The target is an ATPase from Brocadia.

Target sequence: MRGKKAIGFEVKAATVWKKEYSGVLNQRFREKLLQKCFGIYLGDTRLKDHEVHVLPLKEFMRDIALGKILNIA

Starting nanobody, numbered sequentially along its chain: QVQLQESGGGLVQAGGSLRLSCAASGRTDSIAIVGWFRQAPGTEREFVAAILWKTGNTYYADSVKGRFTISIDKAKNTVYLQMNSLKPEDTAVYYCAAILLSRGGKLTLYWGQGTQVTVSS

Backbone model:
Amino acid sequence: MRGKKAIGFEVKAATVWKKEYSGVLNQRFREKLLQKCFGIYLGDTRLKDHEVHVLPLKEFMRDIALGKILNIA
Amino acid sequence: QVQLQESGGGLVQAGGSLRLSCAASGRTDSIAIVGWFRQAPGTEREFVAAILWKTGNTYYADSVKGRFTISIDKAKNTVYLQMNSLKPEDTAVYYCAAILLSRGGKLTLYWGQGTQVTVSS
């Protein structure tokens, strides 16, 4: 478990995703600490900001229910 | 570590109401989202409702929108699910889950043990 399965998340109570919301995730991705990066927000549309996959909160919660995107704790 | 304790489940007639509670204890300072999920026998677990811990913003599955209300009492570290106009198809084990985000974006997920809700006709 050398961090290859680490997934990074950012959650914002905003309907518009801003580039600064991705900063920490992009830095840790460049440092090879994260395999995938997700931004979770209150908008309606899936987006991608460089390496950050931006998801509506409702879609994120559906994926959690199905076990699709979580690290095992 | 975070521990979650659900309560408030039971048997109720169709059209009735129940209020579920999810009390969080332990190191709760990093909680970002609390969600309610449910699973009926022979089905996949499904999302019911979520609340953002800091802002109180809420989201609901279409099947419960207008009937269920999620809320938070931050002083008690407790999240509630008010379930009104209950239908037999709402019968399930209901789980709360806490989603924690550390500095650096790492996610940790904790689940409660579940509480049974049975809606009879």
């Amino acid at each position: 478990m050398r961090g290859k399965k680490a997934i990074g998340f950012e959650v914002k109570a905003a309907t518009v995703w801003k580039k600064e919301y991705s900063g920490v995730l992009n830095q840790r991705f460049r440092e090879k600490l994260l395999q995938k990066c997700f931004g979770i927000y209150l908008g309606d549309t899936r987006l991608k900001d460089h390496e950050v996959h931006v998801l509506p909160l409702k879609e994120f919660m559906r994926d959690i229910a199905l076990g699709k995107i979580l690290n095992i704790a | 570590q975070v521990q979650l304790q659900e309560s408030g489940g039971g048997l109720v007639q169709a059209g009735g109401s129940l209020r579920l509670s999810c009390a969080a204890s332990g190191r709760t300072d990093s909680i970002a989202i609390v969600g309610w999920f449910r699973q009926a026998p022979g089905t996949e677990r499904e999302f019911v409702a979520a609340i953002l811990w800091k802002t109180g913003n809420t989201y609901y599955a279409d099947s419960v929108k207008g009937r269920f209300t999620i809320s938070i009492d931050k002083a008690k570290n407790t999240v509630y699910l008010q379930m009104n106009s209950l239908k037999p198809e709402d019968t399930a084990v209901y789980y709360c889950a806490a989603i924690l985000l550390s500095r650096g974006g790492k996610l940790t997920l904790y689940w409660g043990q579940g509480t049974q809700v049975t809606v009879s006709s």

None of these binders was made or assayed; their structures and binding effects are all predictions.

## Mutant 1

Binder I33 touches target V11, F60 and M61; binder L52, target A13; and binder L107, target F9, F60 and L70. What does I33D+L52E+L107Y do?

Predicted binding is greatly reduced, with no reliable pose, so the starting design remains the baseline. Burying carboxylates against nonpolar residues is probably costly, though no replacement can be blamed individually.

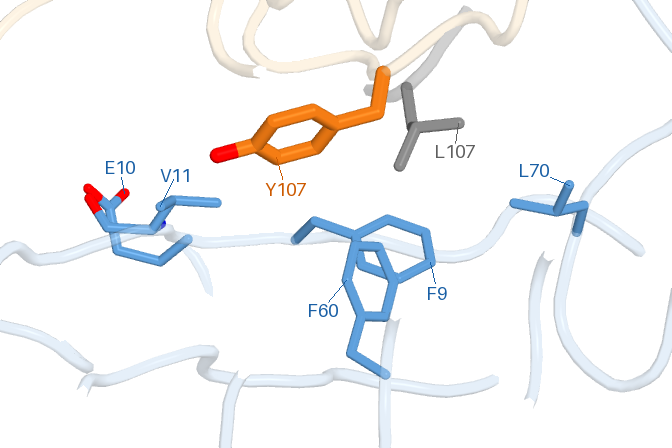
L107Y overlaid on the earlier pose near target F9, F60 and L70, with the old side chain gray, the new orange and target residues blue. Only one of the repeated predictions is pictured each time, with dashes for its possible hydrogen bonds; a bond that most other predictions lack is treated as absent in the text.

## Mutant 2

G35, in the binder's CDR1, grazes target M61. How does G35I fare?

The calculation strongly disfavors it and cannot place the binder confidently. There is probably no room for a branched side chain here.

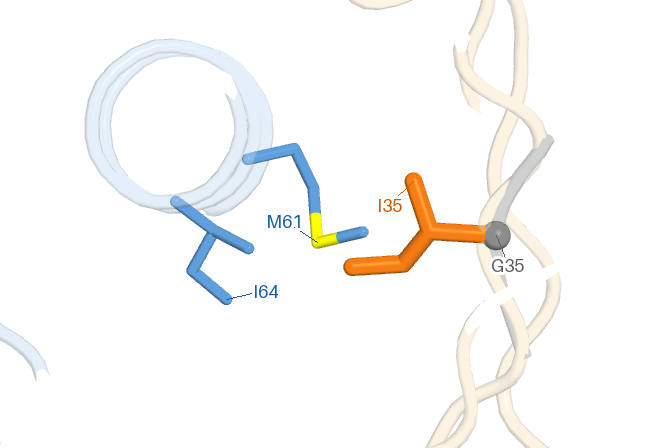
G35I overlaid on the earlier pose, beside target M61 and I64.

## Mutant 3

Binder T55 rests on target A13. In CDR3, G104 brushes target R28, and G105 hydrogen-bonds to target F9, backbone to backbone. What follows from T55S+G104T+G105Y?

Predicted binding is improved, and this becomes the baseline. Y105 keeps the backbone bond and lies against target F9, V24 and L25, while S55 and T104 make little contact. The ring covering nonpolar surface plausibly helps, although its effect is not isolated.

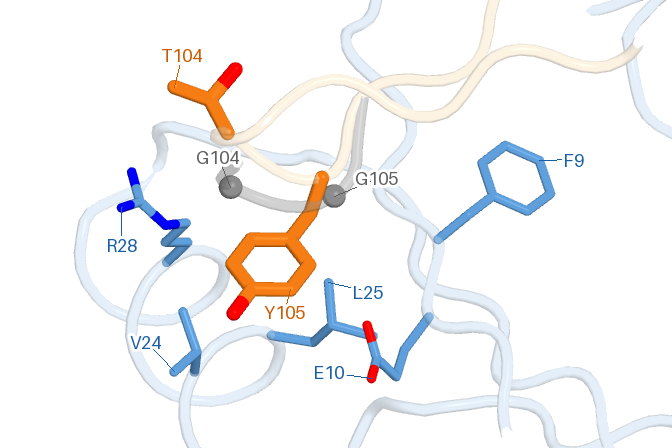
G105Y and G104T with target F9, V24, L25 and R28.

## Mutant 4

Binder I33 and Y105 occupy their nonpolar patches, and S55 skims target A13. How does I33Q+S55R+Y105N compare?

It is far inferior by the score, and its pose is uncertain. Polar amides at 33 and 105 may forfeit hydrophobic packing, and the bulky arginine could contribute.

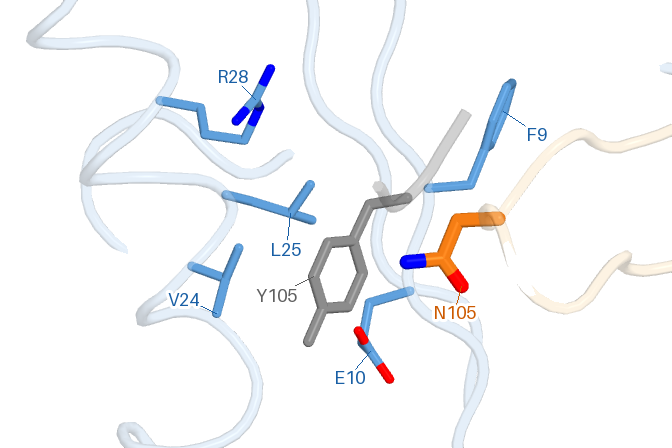
Y105N with target F9, V24 and L25.

## Mutant 5

I99, in CDR3, contacts target F60 and M61. What is the effect of I99T?

It is predicted to be neutral, and the baseline keeps I99. Threonine retains the contact with target F60 but not M61, suggesting some latitude here.

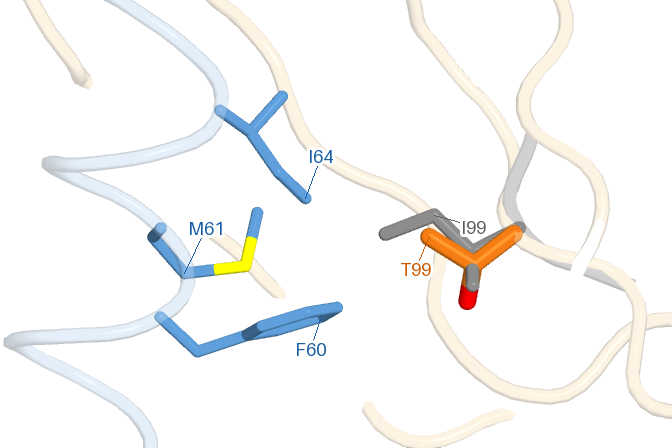
I99T with target F60, M61 and I64.

## Mutant 6

In CDR3, S102 has no steady partner, K106 grazes target A6, I7 and L34, and L107 meets target F9, F60 and L70. What does S102D+K106I+L107M bring?

The calculation favors it, making it the new baseline. M107 contacts target F9, F60 and I69 and forms a backbone hydrogen bond with target I7; D102 and I106 add no contacts. Flexible methionine may help the loop settle along the target strand, but the credit belongs to the set.

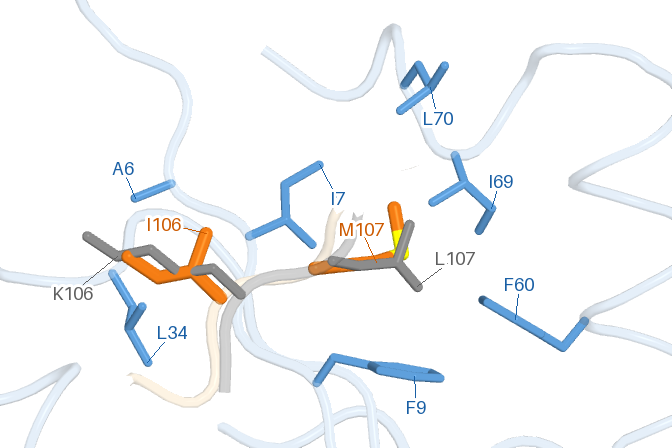
L107M and K106I with target A6, I7, F9, F60 and I69.

## Mutant 7

Y59, in CDR2, leans on target K58. What happens with Y59F?

Predicted binding is unchanged, so Y59 stays. F59 touches target L42, L57 and K58, while binder N57 loses target L42. The hydroxyl appears dispensable.

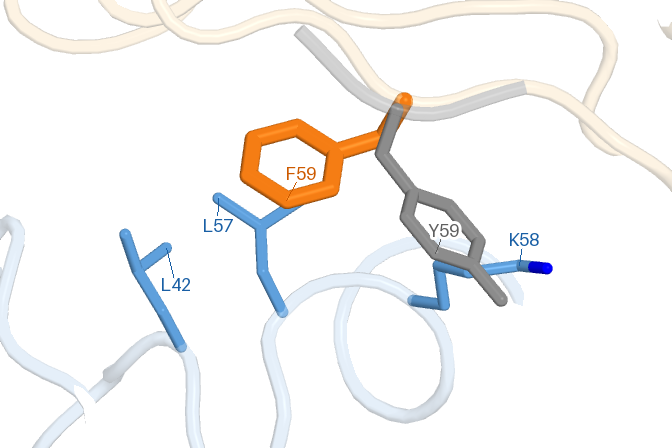
Y59F with target L42, L57 and K58.

## Mutant 8

S55, also in CDR2, only skims target A13. Does S55A alter the prediction?

The score is about level, and S55 is retained. Alanine makes the same glancing contact, so this hydroxyl probably contributes little.

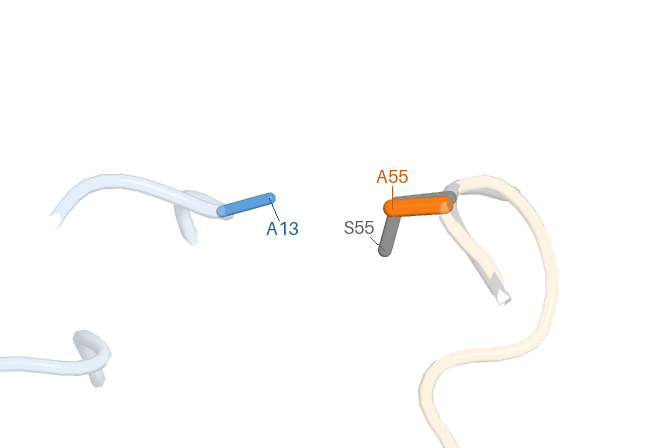
S55A with target A13.

## Mutant 9

L101, in CDR3, lies against target F9 and E10. How does L101K fare?

It is predicted to be beneficial and joins the baseline. Lysine preserves those contacts and adds a salt bridge to target E10. Its hydrocarbon stem probably stands in for leucine while its charged tip pairs with the carboxylate.

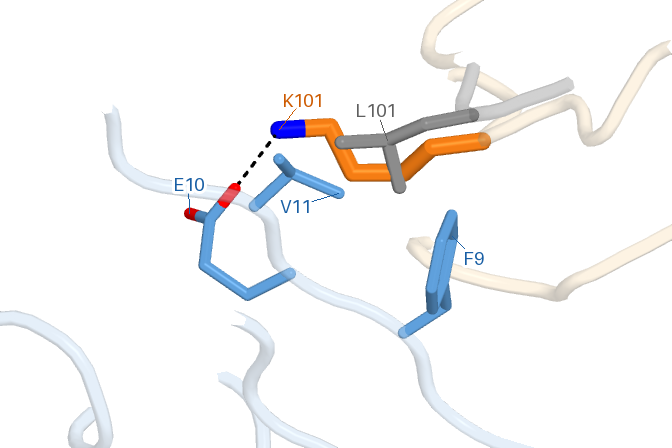
L101K with target F9, E10 and V11.

## Mutant 10

Binder L52 touches target V11, A13 and L57, Y59 meets target K58, and K101 pairs with target E10. What does L52V+Y59I+K101R do?

The combination is neutral by the model and is not adopted. R101 keeps the salt bridge, I59 contacts target L57 and K58, and the shorter V52 hardly reaches the target. New contacts elsewhere may offset that loss.

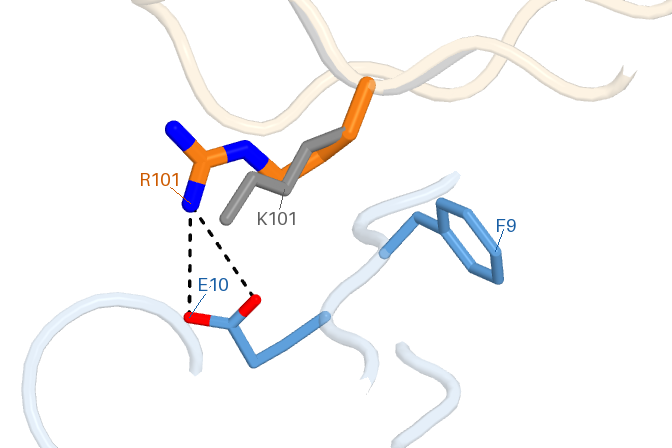
K101R with target F9 and E10.

## Mutant 11

Binder Y59 meets target K58, T104 now makes a backbone hydrogen bond with target R28, and Y105 covers target V24 and L25. What comes of Y59M+T104A+Y105W?

Predicted binding is essentially unchanged, as is the baseline. M59 adds target L57, and A104 loses the hydrogen bond. W105 keeps its backbone pairing and touches target V24, R28, L33 and L34, suggesting that another large aromatic can serve.

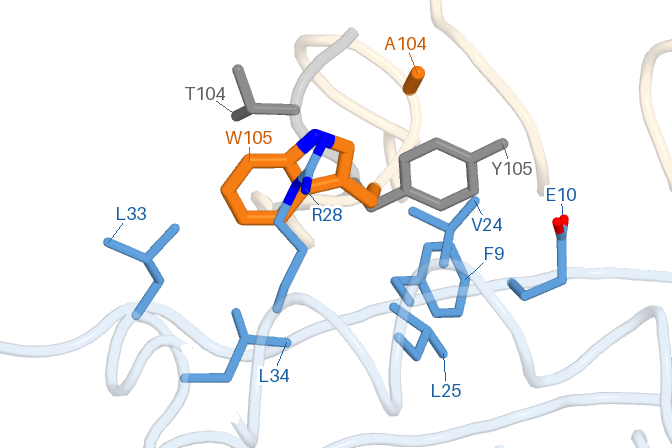
Y105W and T104A with target F9, V24, R28, L33 and L34.

## Mutant 12

In CDR3, K101 pairs with target E10, I106 touches target A6, and L109 meets target I64 and L70. How does K101R+I106E+L109I compare?

The calculation has no clear preference, so the baseline stands. R101 retains the salt bridge, E106 still touches target A6, and I109 only grazes target I64. Position 106 may be exposed enough to tolerate charge.

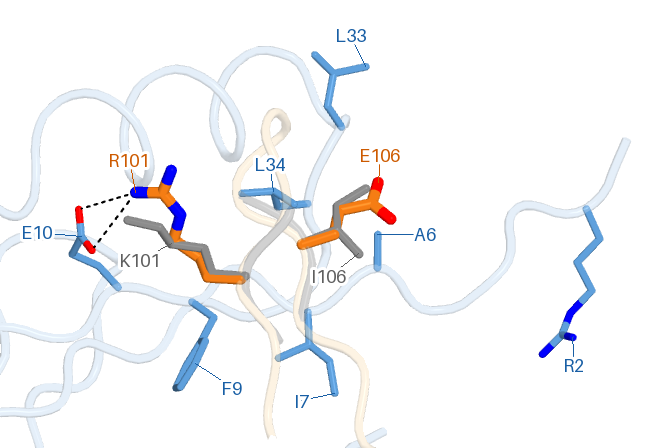
I106E and K101R with target A6, F9 and E10.

## Mutant 13

In CDR2, A50, N57 and Y59 contact target M61, L42 and K58, respectively. What is the effect of A50M+N57K+Y59V?

This mutant is less likely to bind, by the model, and is dropped. M50 and K57 keep the same partners, while V59 shifts to target L57. Binder I33 and I99 lose target F60, perhaps because methionine crowds the core, but with other contacts gained the cause is unclear.

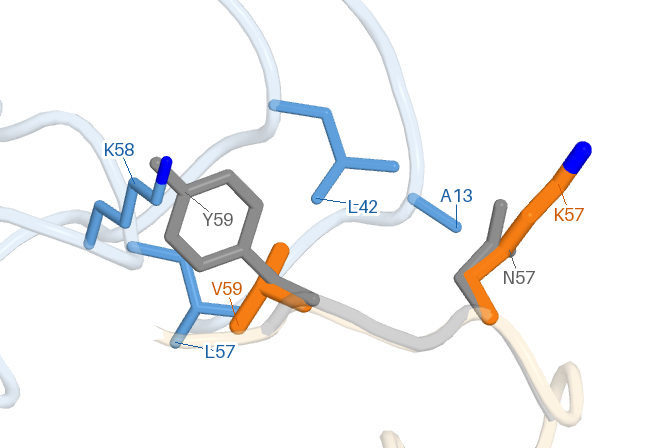
Y59V and N57K with target L42, L57 and K58.

## Mutant 14

L100, in CDR3, has only a glancing contact with target F9. What happens with L100T?

It is predicted to be neutral, and L100 stays. Threonine is similarly peripheral, which probably explains the tolerance.

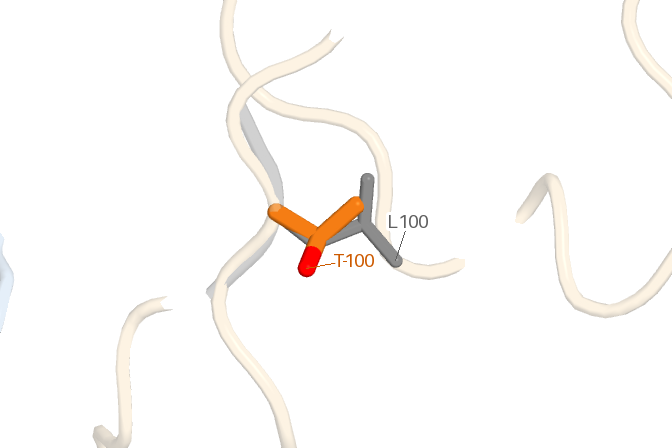
L100T, with no target residue near enough to draw.

## Mutant 15

Binder Y105 covers target V24 and L25, I106 touches target A6, and M107 meets target I7, F9, F60 and I69. What follows from Y105G+I106K+M107L?

Restoring these starting residues sharply reduces predicted binding, so the baseline holds. The backbone bonds to target F9 and I7 persist, but contacts with target V24, L25 and I69 vanish. Backbone pairing apparently needs support from side-chain packing.

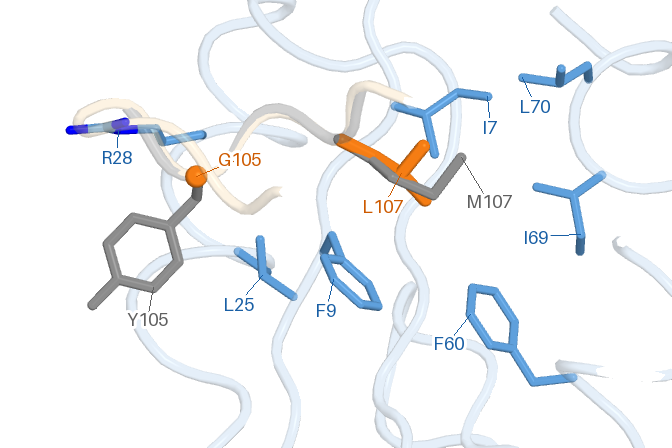
M107L and Y105G with target I7, F9, L25, F60 and I69.

## Mutant 16

Binder I33 sits among target F9, V11, F60 and M61, N57 touches target L42, and K101 pairs with target E10. How does I33D+N57I+K101F fare?

It is predicted to be highly deleterious, and no dependable pose emerges. Aspartate would put charge in a hydrophobic cluster, and phenylalanine cannot form the salt bridge; either could be responsible.

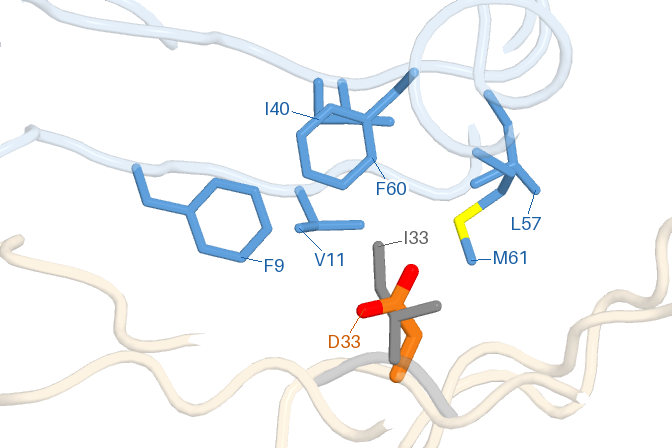
I33D overlaid on the earlier pose, among target F9, V11, F60 and M61.

## What the predictions favor

The best design is mutant 9, far superior to the start by the score. It carries T55S+L101K+S102D+G104T+G105Y+K106I+L107M.

Final sequence: QVQLQESGGGLVQAGGSLRLSCAASGRTDSIAIVGWFRQAPGTEREFVAAILWKSGNTYYADSVKGRFTISIDKAKNTVYLQMNSLKPEDTAVYYCAAILKDRTYIMTLYWGQGTQVTVSS

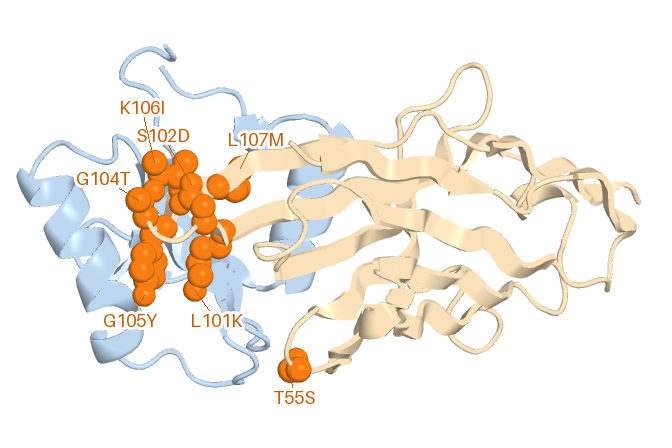
The final complex, with the target pale blue, the binder pale orange and side chains that differ from the start as orange spheres.

The predictions favor a hydrophobic binder face over target F9, V11, F60, M61 and I64, supplied by binder I33, A50, L52 and I99 with framework F37, F47 and W111. Alongside it, CDR3 pairs its backbone with target I7 and F9. That loop does best with a large aromatic at 105, a flexible nonpolar residue such as methionine at 107, and lysine or arginine at 101 to meet target E10.

Binder positions 55, 59, 99, 100 and 106 accept some variation. The calculations argue against bulk at 35, against stripping the packing from 105 and 107 together, and, on the evidence of combined replacements only, against polar or charged residues at 33.